# Refining a minibinder against a DUF2750 protein

The target was a DUF2750 domain-containing protein, of which the sequence here may represent a single domain.

Target sequence: MSKRENTEKLNETLSWLKKRRNIVKALLDGETVEFFDDEGYHVCFASIESDELMKTLHHYRSVSVVQPVNAANDLIWKALPDVRFIAMDFNKDWYGYKNSIHPEDFGWMLDDGKEHRIVPIPEEMFWLLPKFSENKWKKSLLVRPSNV

The site spanned strands, loops and a short stretch of helix. It offered aromatic and nonpolar side chains, including Phe90, Tyr95, Phe106, Met109, Ile118 and Pro120, along with acidic ones such as Glu104, Asp105, Glu123 and Glu124. The starting design, a 67-residue minibinder, laid two helices against this surface.

Starting binder sequence: SLTPEEKHKLRLSAVDIPFNNQLKQAKKRNGGKLTEEDEKEITAMHQMMVDHYYKKYEREKKEEAAQ

The predicted pose of the binder on its target:
Amino acid sequence: MSKRENTEKLNETLSWLKKRRNIVKALLDGETVEFFDDEGYHVCFASIESDELMKTLHHYRSVSVVQPVNAANDLIWKALPDVRFIAMDFNKDWYGYKNSIHPEDFGWMLDDGKEHRIVPIPEEMFWLLPKFSENKWKKSLLVRPSNV
Amino acid sequence: SLTPEEKHKLRLSAVDIPFNNQLKQAKKRNGGKLTEEDEKEITAMHQMMVDHYYKKYEREKKEEAAQ
């Protein structure tokens, strides 16, 4: 195995470990992981049998909460491949959108009427999103990064 | 640009989808049961937003006709 091939395997392994860590962390909140795509919600189940895993995953969640203000964890975008915009309503619920949006009186409205795909983000995924107070919801617009 | 009617339809859609999501989430948090308190609160908030947008639509229609 060449140096290049070994490095590629290690990077692939690291990617799988990051995915597994985040999935297990989401399961700690309700044992159900949901994934958004253009068909809606998909339920993923993972069996967690280890008490050690549960104890260590608590610390991992704390690290995820330290996300920069106004930035989502890249995992939310990877879980929602067709979502280009994410924003919070006045009531602190989050929604994903395929097309551009602007704030309205209670939430966000599509800039045009062509596509109305609004994807509710489950509460189990909110830890991947930045925190905003209710009175700052109009500043919550997140745009999908070009590299994800 | 959008007409008052087109804006009204989009605004109602932007309120109805969160309403249904709020009911679903409240039921999920309470073990598959929607409590009377949650239902009343969510429905009252939704009705307030719908009433607000109907009043706004009537104003926009009047302004359009005055031009």
């Amino acid at each position: 195995m060449s140096k290049r091939e070994n490095t590629e395997k290690l990077n692939e392994t690291l990617s799988w470990l990051k995915k597994r860590r985040n999935i297990v962390k989401a399961l700690l909140d309700g044992e159900t992981v949901e994934f958004f795509d253009d068909e809606g919600y998909h339920v993923c189940f993972a069996s967690i049998e280890s008490d050690e895993l549960m104890k260590t995953l608590h610390h991992y969640r704390s690290v995820s909460v330290v996300q920069p203000v106004n930035a989502a964890n890249d995992l939310i975008w990877k879980a929602l491949p067709d979502v280009r915009f994410i924003a919070m309503d006045f009531n602190k619920d989050w929604y994903g959108y395929k097309n551009s949006i602007h704030p309205e009186d209670f939430g966000w409205m599509l800039d045009d009427g062509k596509e109305h795909r609004i994807v509710p983000i489950p509460e189990e995924m909110f830890w991947l999103l930045p925190k905003f107070s209710e009175n700052k919801w109009k500043k919550s617009l997140l745009v999908r990064p070009s590299n994800v | 640009s959008l007409t008052p009617e087109e804006k009204h339809k989009l605004r109602l859609s932007a309120v109805d989808i969160p309403f249904n999501n709020q009911l679903k989430q409240a039921k999920k948090r309470n073990g598959g049961k929607l409590t009377e308190e949650d239902e009343k609160e969510i429905t009252a908030m939704h009705q307030m937003m719908v009433d607000h947008y109907y009043k706004k639509y009537e104003r926009e229609k009047k302004e359009e006709a005055a031009q």

All structures and binding outcomes below came from prediction, not from measurement. Each mutant was made from the best design so far, called the incumbent, and compared with it.

## 1. Leu10 to Val

Replacing Leu10, in the binder's first helix, with Val was predicted to be neutral. Leucine rested against the target's Met109 and Gly113, and the shorter, branched valine reached both as well. The binder's Leu2 also came to lie on Gly113. Either aliphatic side chain seemed adequate here, and the starting design remained the incumbent.

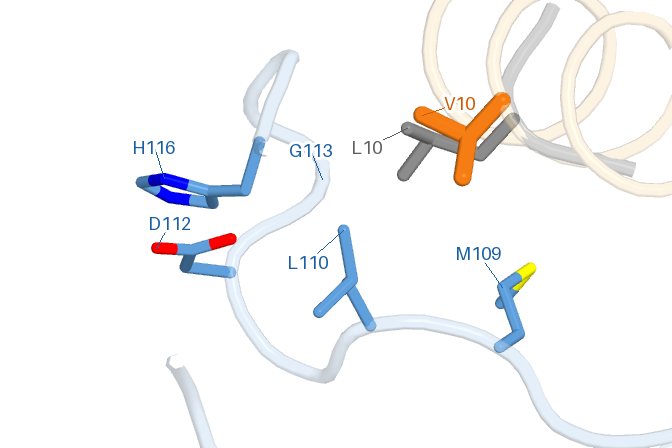
Leu10 to Val near the target's Met109 and Gly113, with the old side chain gray, the new one orange and target residues blue. Only one of the repeated predictions is pictured each time, with dashes for its possible hydrogen bonds; the description keeps to bonds found in a majority of the models.

## 2. Ile17 to Phe and Gln22 to Arg

Computed binding went up when Ile17 became Phe and Gln22 became Arg, both in the first helix. Isoleucine had packed against the target's Ile118, whereas the broader phenyl ring covered Tyr95 and Pro120 too. Gln22 had only grazed the target's Asn91 and Asp93; arginine lay along Asn91 and formed a salt bridge with Asp93. Wider nonpolar burial and charge pairing could each have helped, but their shares were not separated. Both replacements were carried forward.

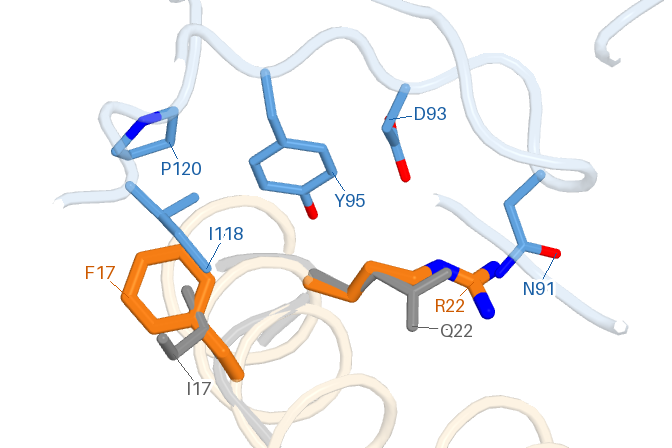
Ile17 to Phe and Gln22 to Arg with the target's Asn91, Asp93, Tyr95, Ile118 and Pro120.

## 3. Pro18 to Val

Pro18 to Val was predicted to improve binding. Both residues leaned on the target's Tyr95, so the local contact explained little. Proline lacks the backbone NH used in helical hydrogen bonding, and its removal may have let the first helix settle better. Along that helix, Arg11 gained packing with the target's Met109, Ser13 a hydrogen bond to Glu115, and Arg29 packing with Glu123, although the binder's Met49 left Phe90. Val18 joined the incumbent.

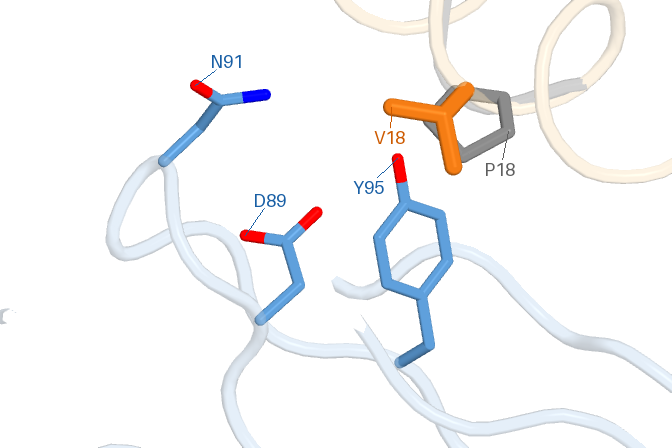
Pro18 to Val beside the target's Asp89, Asn91 and Tyr95.

## 4. Leu10 to Val and Tyr53 to Phe

Together, Leu10 to Val and Tyr53 to Phe were predicted to be strongly deleterious. Val10 touched the target's Met109 and Gly113, where the incumbent's leucine now touched only Gly113. In the second helix, Phe53 still lay against the target's Asp105 and Phe106 but lacked the hydroxyl that had bonded to the Asp105 backbone. Since Val10 had been neutral in an earlier background, that missing bond was the likelier cause. Neither replacement was kept.

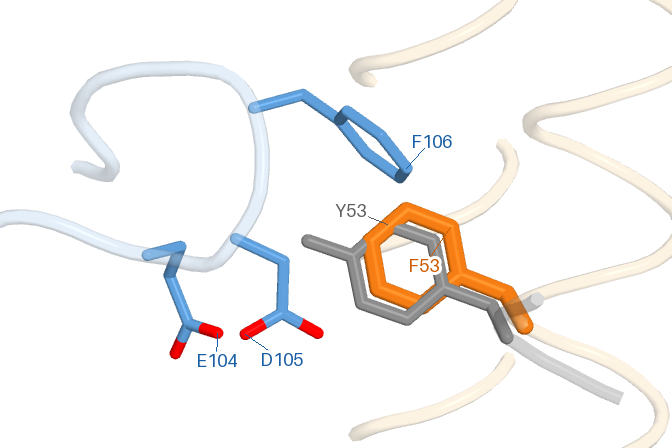
Tyr53 to Phe next to the target's Glu104, Asp105 and Phe106.

## 5. Leu2 to Arg

Changing Leu2 to Arg, in the binder's N-terminal loop, was predicted to be beneficial. Leucine had no consistent partner in the incumbent, while arginine made a hydrogen bond to the backbone of the target's Asp111. A long, positively charged donor plausibly suited this acidic loop better than a hydrocarbon did. This mutant became the incumbent.

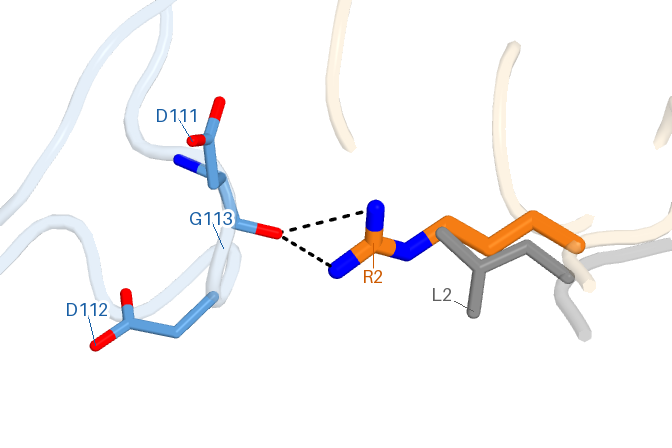
Leu2 to Arg with the target's Asp111, Asp112 and Gly113.

## 6. Arg29 to Asn

With Arg29 changed to Asn, late in the first helix, computed binding went down. Arginine had both packed against the target's Glu123 and formed a salt bridge with it. The short, uncharged asparagine offered only a hydrogen bond to that residue, apparently a poor exchange. Arg29 stayed.

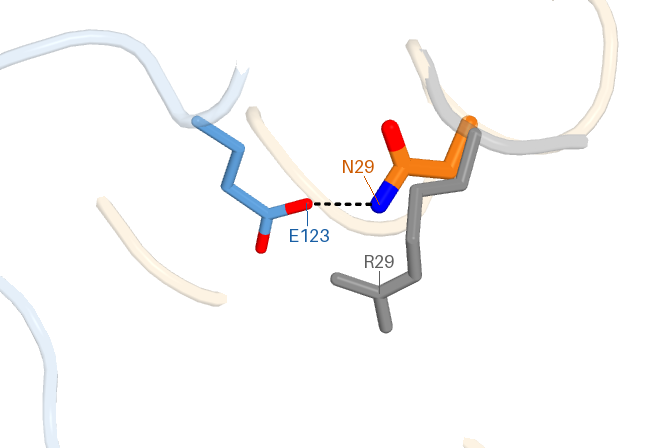
Arg29 to Asn opposite the target's Glu123.

## 7. Met49 to Trp

Met49 to Trp, in the second helix, was predicted to impair binding severely. Methionine had rested on the target's Phe106, but tryptophan met Val119 and Pro120 instead, and the binder shifted. Its Met48 and His52 came off Phe106, and Arg29 lost its packing with Glu123. The rigid indole was probably too large for a space that a flexible chain had filled. The mutant was discarded.

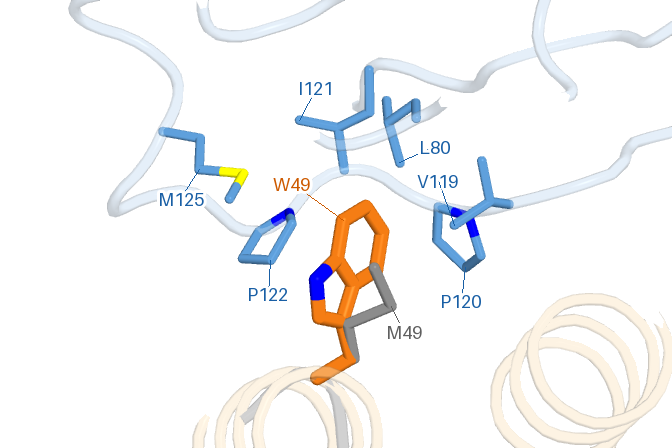
Met49 to Trp near the target's Val119, Pro120 and Ile121, with the old binder superimposed on the new pose.

## 8. Arg11 to Leu and Arg22 to Leu

Computed binding fell steeply for Arg11 to Leu combined with Arg22 to Leu. In the incumbent, these first-helix arginines formed salt bridges with the target's Glu104 and Asp93, respectively, which leucine could not do. The mutant could not be placed reliably on the target, so its contacts were unknown. Losing both charge pairs was a reasonable explanation, though neither replacement could be blamed alone. Both arginines were retained.

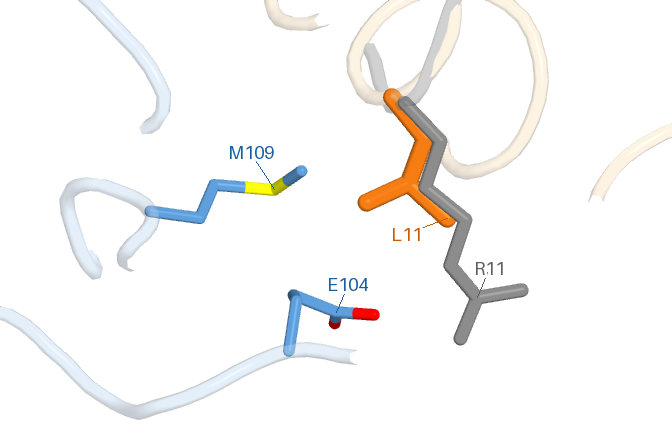
Arg11 to Leu by the target's Glu104 and Met109, with the mutant overlaid on the incumbent's pose.

## 9. Asn21 to Leu

The replacement of Asn21 with Leu, midway along the first helix, was predicted to be highly deleterious. Leucine preserved the packing against the target's Tyr95 and Pro120 but could not reproduce the amide's hydrogen bond to Tyr95. The binder's Phe17 also lost Tyr95 and Pro120, and Gln25 stopped packing against Glu123; new contacts from Ala14 and Met49 did not compensate. Asn21, which stayed, may have helped hold its neighbors in register.

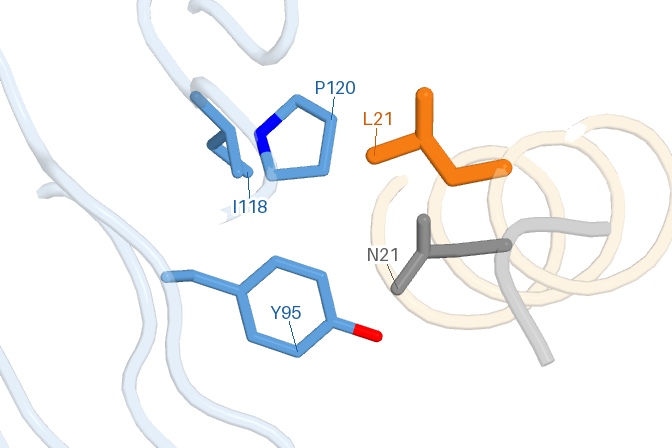
Asn21 to Leu among the target's Tyr95, Ile118 and Pro120.

## 10. Arg29 to Asn and Tyr53 to Phe

Pairing Arg29 to Asn with Tyr53 to Phe was predicted to impair binding greatly. No dependable arrangement of the complex emerged. The replacements removed the charge that had paired with the target's Glu123 and the hydroxyl that had bonded to the Asp105 backbone. Asn29 alone had cost less, suggesting that Phe53 added to the damage. The incumbent stood.

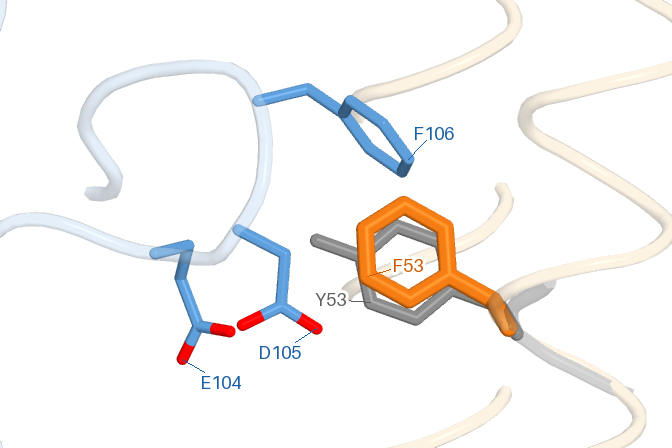
Tyr53 to Phe near the target's Glu104, Asp105 and Phe106, with the mutant overlaid on the incumbent's pose.

## 11. Arg2 to Val

Arg2 to Val sent computed binding down. The hydrogen bond to the backbone of the target's Asp111 disappeared, and valine found no lasting contact. Like the original leucine, it had no side-chain donor, supporting the idea that this loop position benefited from polar reach. Arg2 was kept.

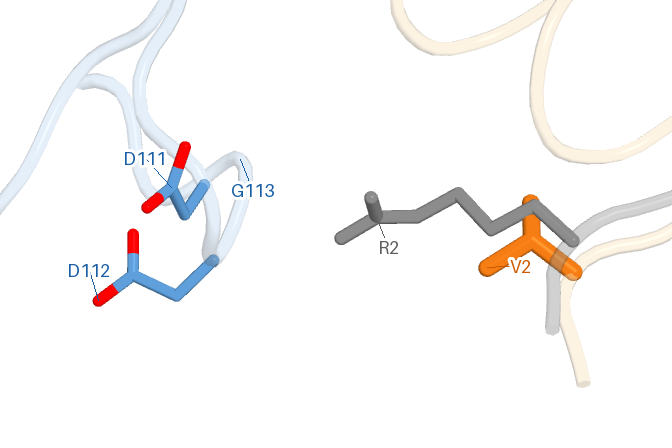
Arg2 to Val alongside the target's Asp111, Asp112 and Gly113.

## 12. Leu10 to Tyr

Exchanging Leu10 for Tyr was predicted to be deleterious. Tyrosine kept the contact with the target's Gly113, added Met109 and hydrogen-bonded to the Leu110 backbone. On the other helix, however, the binder's Tyr53 lost its bond to the Asp105 backbone. Accommodating the ring may have cost more elsewhere than it gained locally, and Leu10 remained.

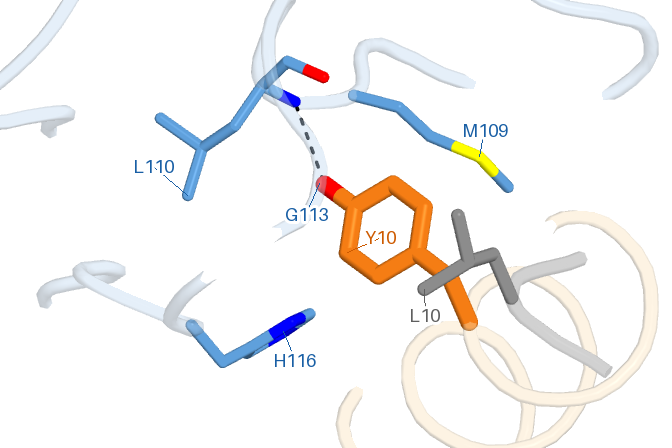
Leu10 to Tyr with the target's Met109, Leu110 and Gly113.

## 13. Arg22 to Lys and Arg29 to Ala

The mutant carrying Arg22 to Lys and Arg29 to Ala showed a large drop in computed binding. Lysine preserved the salt bridge with the target's Asp93 but not the packing against Asn91. Alanine gave up Glu123 entirely, and the binder's Gln25 lost its packing there too. The loss at position 29 echoed mutant 6, though lysine may have contributed. Neither change was adopted.

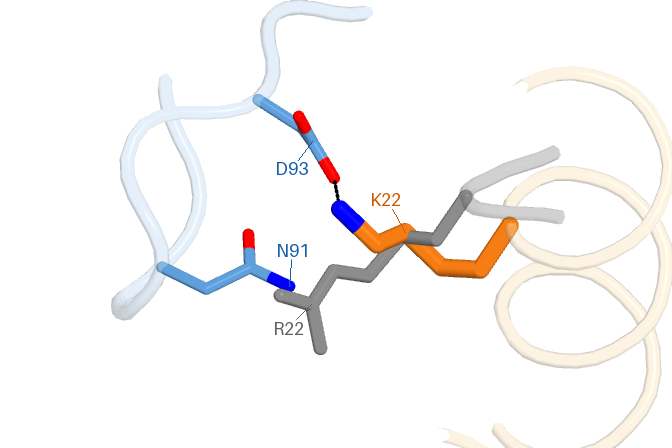
Arg22 to Lys facing the target's Asn91 and Asp93.

## 14. Ser13 to His and Asn21 to Trp

Ser13 to His with Asn21 to Trp, both in the first helix, was predicted to impair binding. Histidine only brushed the target's Glu115, to which serine had hydrogen-bonded. Tryptophan lay on Tyr95 and Pro120 without asparagine's bond to Tyr95. Meanwhile, the binder's Tyr53 switched its hydrogen bond from the Asp105 backbone to Glu104. The small polar residues seemed better positioned for bonding than the rings, and both stayed.

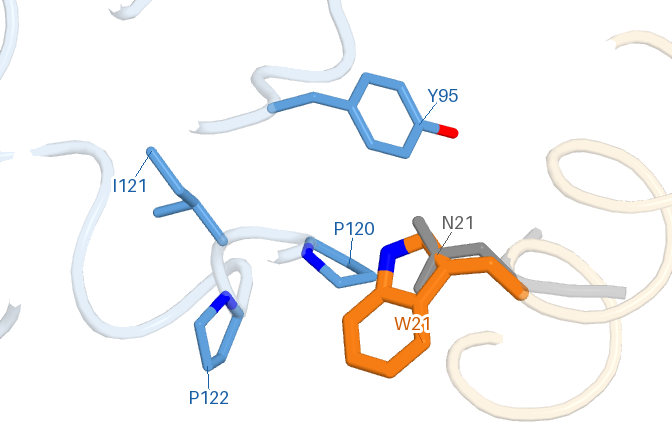
Asn21 to Trp near the target's Tyr95 and Pro120.

## 15. Ala14 to Glu and Phe17 to Ala

Computed binding went down sharply with Ala14 to Glu and Phe17 to Ala. The phenyl ring had covered the target's Tyr95, Glu115, Ile118 and Pro120; alanine scarcely reached Ile118. Glu14, like the alanine before it, made only glancing contacts, and it brought negative charge toward an acidic surface. The binder's Ser13 and Tyr53 lost their hydrogen bonds, and Arg22 its salt bridge. Either replacement could have unsettled the interface, and both were dropped.

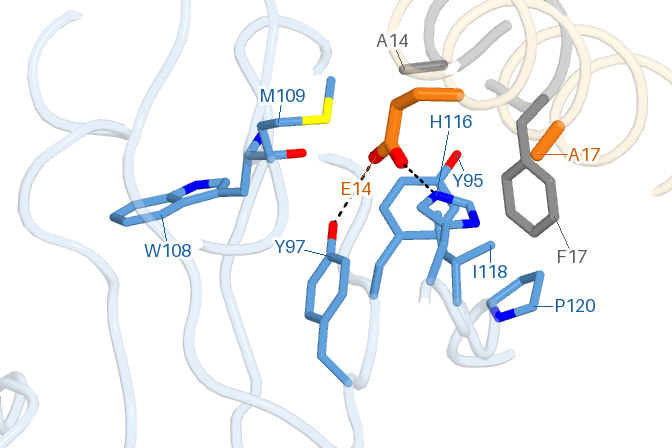
Ala14 to Glu and Phe17 to Ala amid the target's Tyr95, Trp108, Met109, Ile118 and Pro120.

## 16. Leu10 to Phe

Leu10 to Phe was predicted to impair binding. Phenylalanine touched the target's Met109 as well as Gly113, just as valine had without penalty in mutant 1, so the contacts did not explain the result. Taken with tyrosine, it hinted that aromatic bulk fitted poorly here. The incumbent was unchanged.

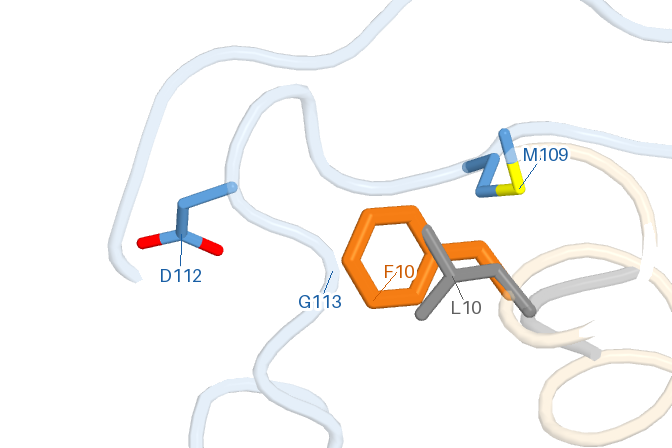
Leu10 to Phe beside the target's Met109, Asp112 and Gly113.

## 17. Leu10 to Tyr and Gln25 to Glu

Combining Leu10 to Tyr with Gln25 to Glu was predicted to be deleterious. Tyrosine again broadened the contact around the target's Met109 and bonded to the Leu110 backbone, but the binder's Arg2 lost its bond to Asp111. In the first helix, Glu25 kept glutamine's packing and backbone hydrogen bond with the target's Glu123 while placing a like charge near Glu123 and Glu124. Repulsion was plausible but unproven, since Tyr10 alone had also lowered computed binding. Neither was carried forward.

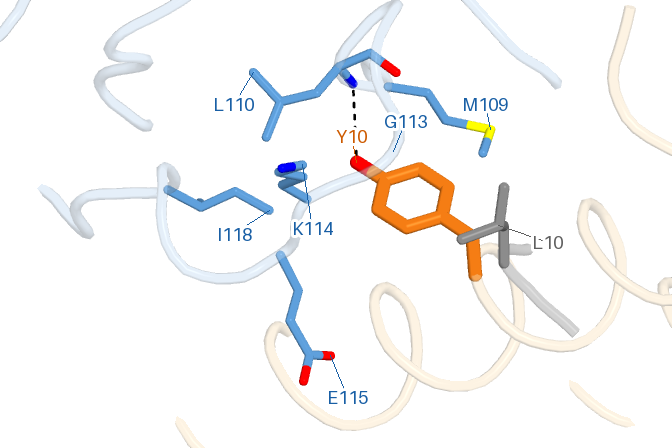
Leu10 to Tyr with the target's Met109, Leu110, Gly113 and Glu115.

## 18. Met45 to Ser

Computed binding hardly moved when Met45, in the second helix, became Ser. Methionine had packed against the target's Phe90, whereas serine merely skimmed Asn91. That nonpolar contact apparently contributed little. With no clear gain, the incumbent kept Met45.

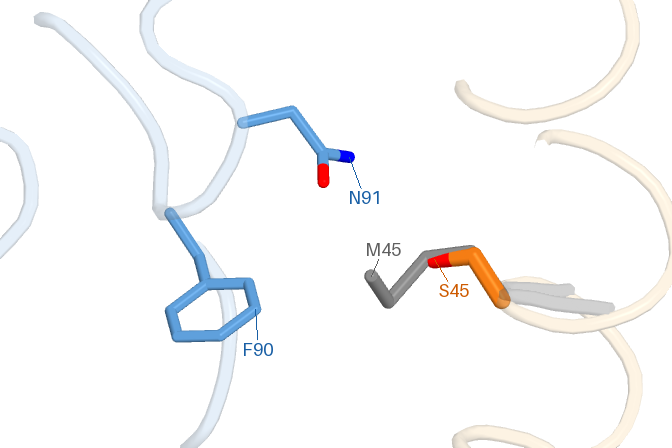
Met45 to Ser next to the target's Phe90 and Asn91.

## 19. Arg22 to Ala and Lys28 to Arg

Arg22 to Ala plus Lys28 to Arg was predicted to impair binding. Alanine forfeited the salt bridge with the target's Asp93 and most of the contact with Asn91, while Arg28, late in the first helix, maintained lysine's bridge to Glu124. The binder's Val18 came away from Tyr95, and gains at Gln25, Met45 and Met48 did not make up the difference. Removing Arg22 was the more probable cause, though it was not tested alone. The mutant was set aside.

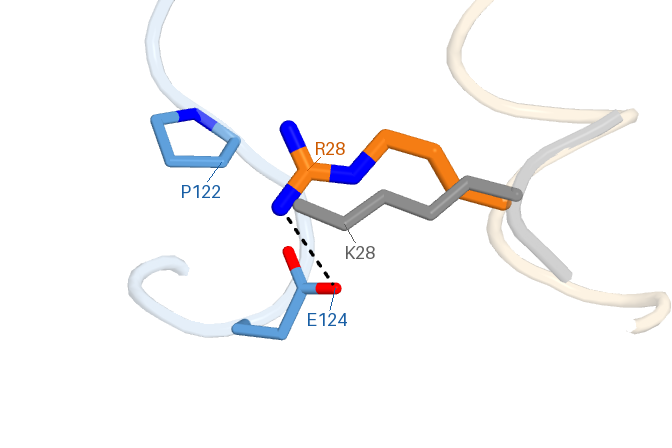
Lys28 to Arg near the target's Pro122 and Glu124.

## The resulting design

The best design was mutant 5, which carried Leu2 to Arg, Ile17 to Phe, Pro18 to Val and Gln22 to Arg. Its predicted binding was far better than that of the starting design, and its interface was modelled with confidence.

Final binder sequence: SRTPEEKHKLRLSAVDFVFNNRLKQAKKRNGGKLTEEDEKEITAMHQMMVDHYYKKYEREKKEEAAQ

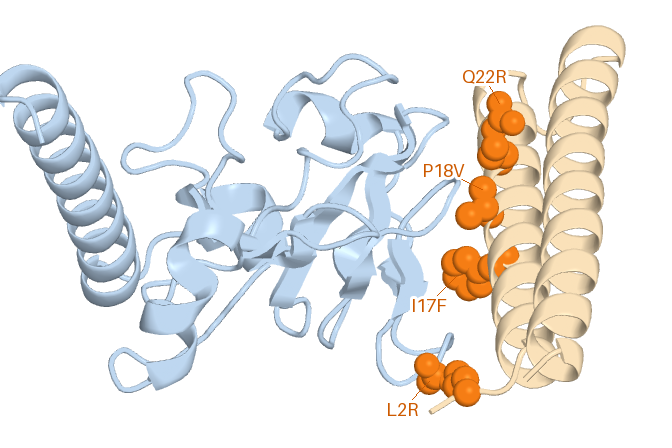
The whole final complex, with the target pale blue, the binder pale orange and side chains that differ from the start as orange spheres.

## What this target wanted from a binder

At the target's Tyr95, Ile118 and Pro120, the predictions favored a mix of packing and hydrogen bonding from the binder's first helix: an aromatic ring at position 17, valine rather than proline at 18, and a small amide at 21 that bonded to Tyr95.

Around that patch, they favored long, positive side chains facing the target's acids. The binder's Arg11 paired with Glu104, Arg22 with Asp93, Lys28 with Glu124 and Arg29 with Glu123, while Arg2 reached the Asp111 backbone and the small Ser13 bonded to Glu115. Single replacements supported Arg2 and Arg29; the others were changed only in pairs. On the second helix, the preferred residues were a flexible methionine at 49, against the target's Phe106, and a tyrosine at 53, whose hydroxyl met the Asp105 backbone.

The predictions tolerated valine at binder position 10 in the starting design, and later serine at 45. They disfavored aromatic rings at 10, tryptophan at 49, a hydrophobic substitute for Asn21, and mutants that stripped away the interface arginines, the Phe17 ring or the Tyr53 hydroxyl.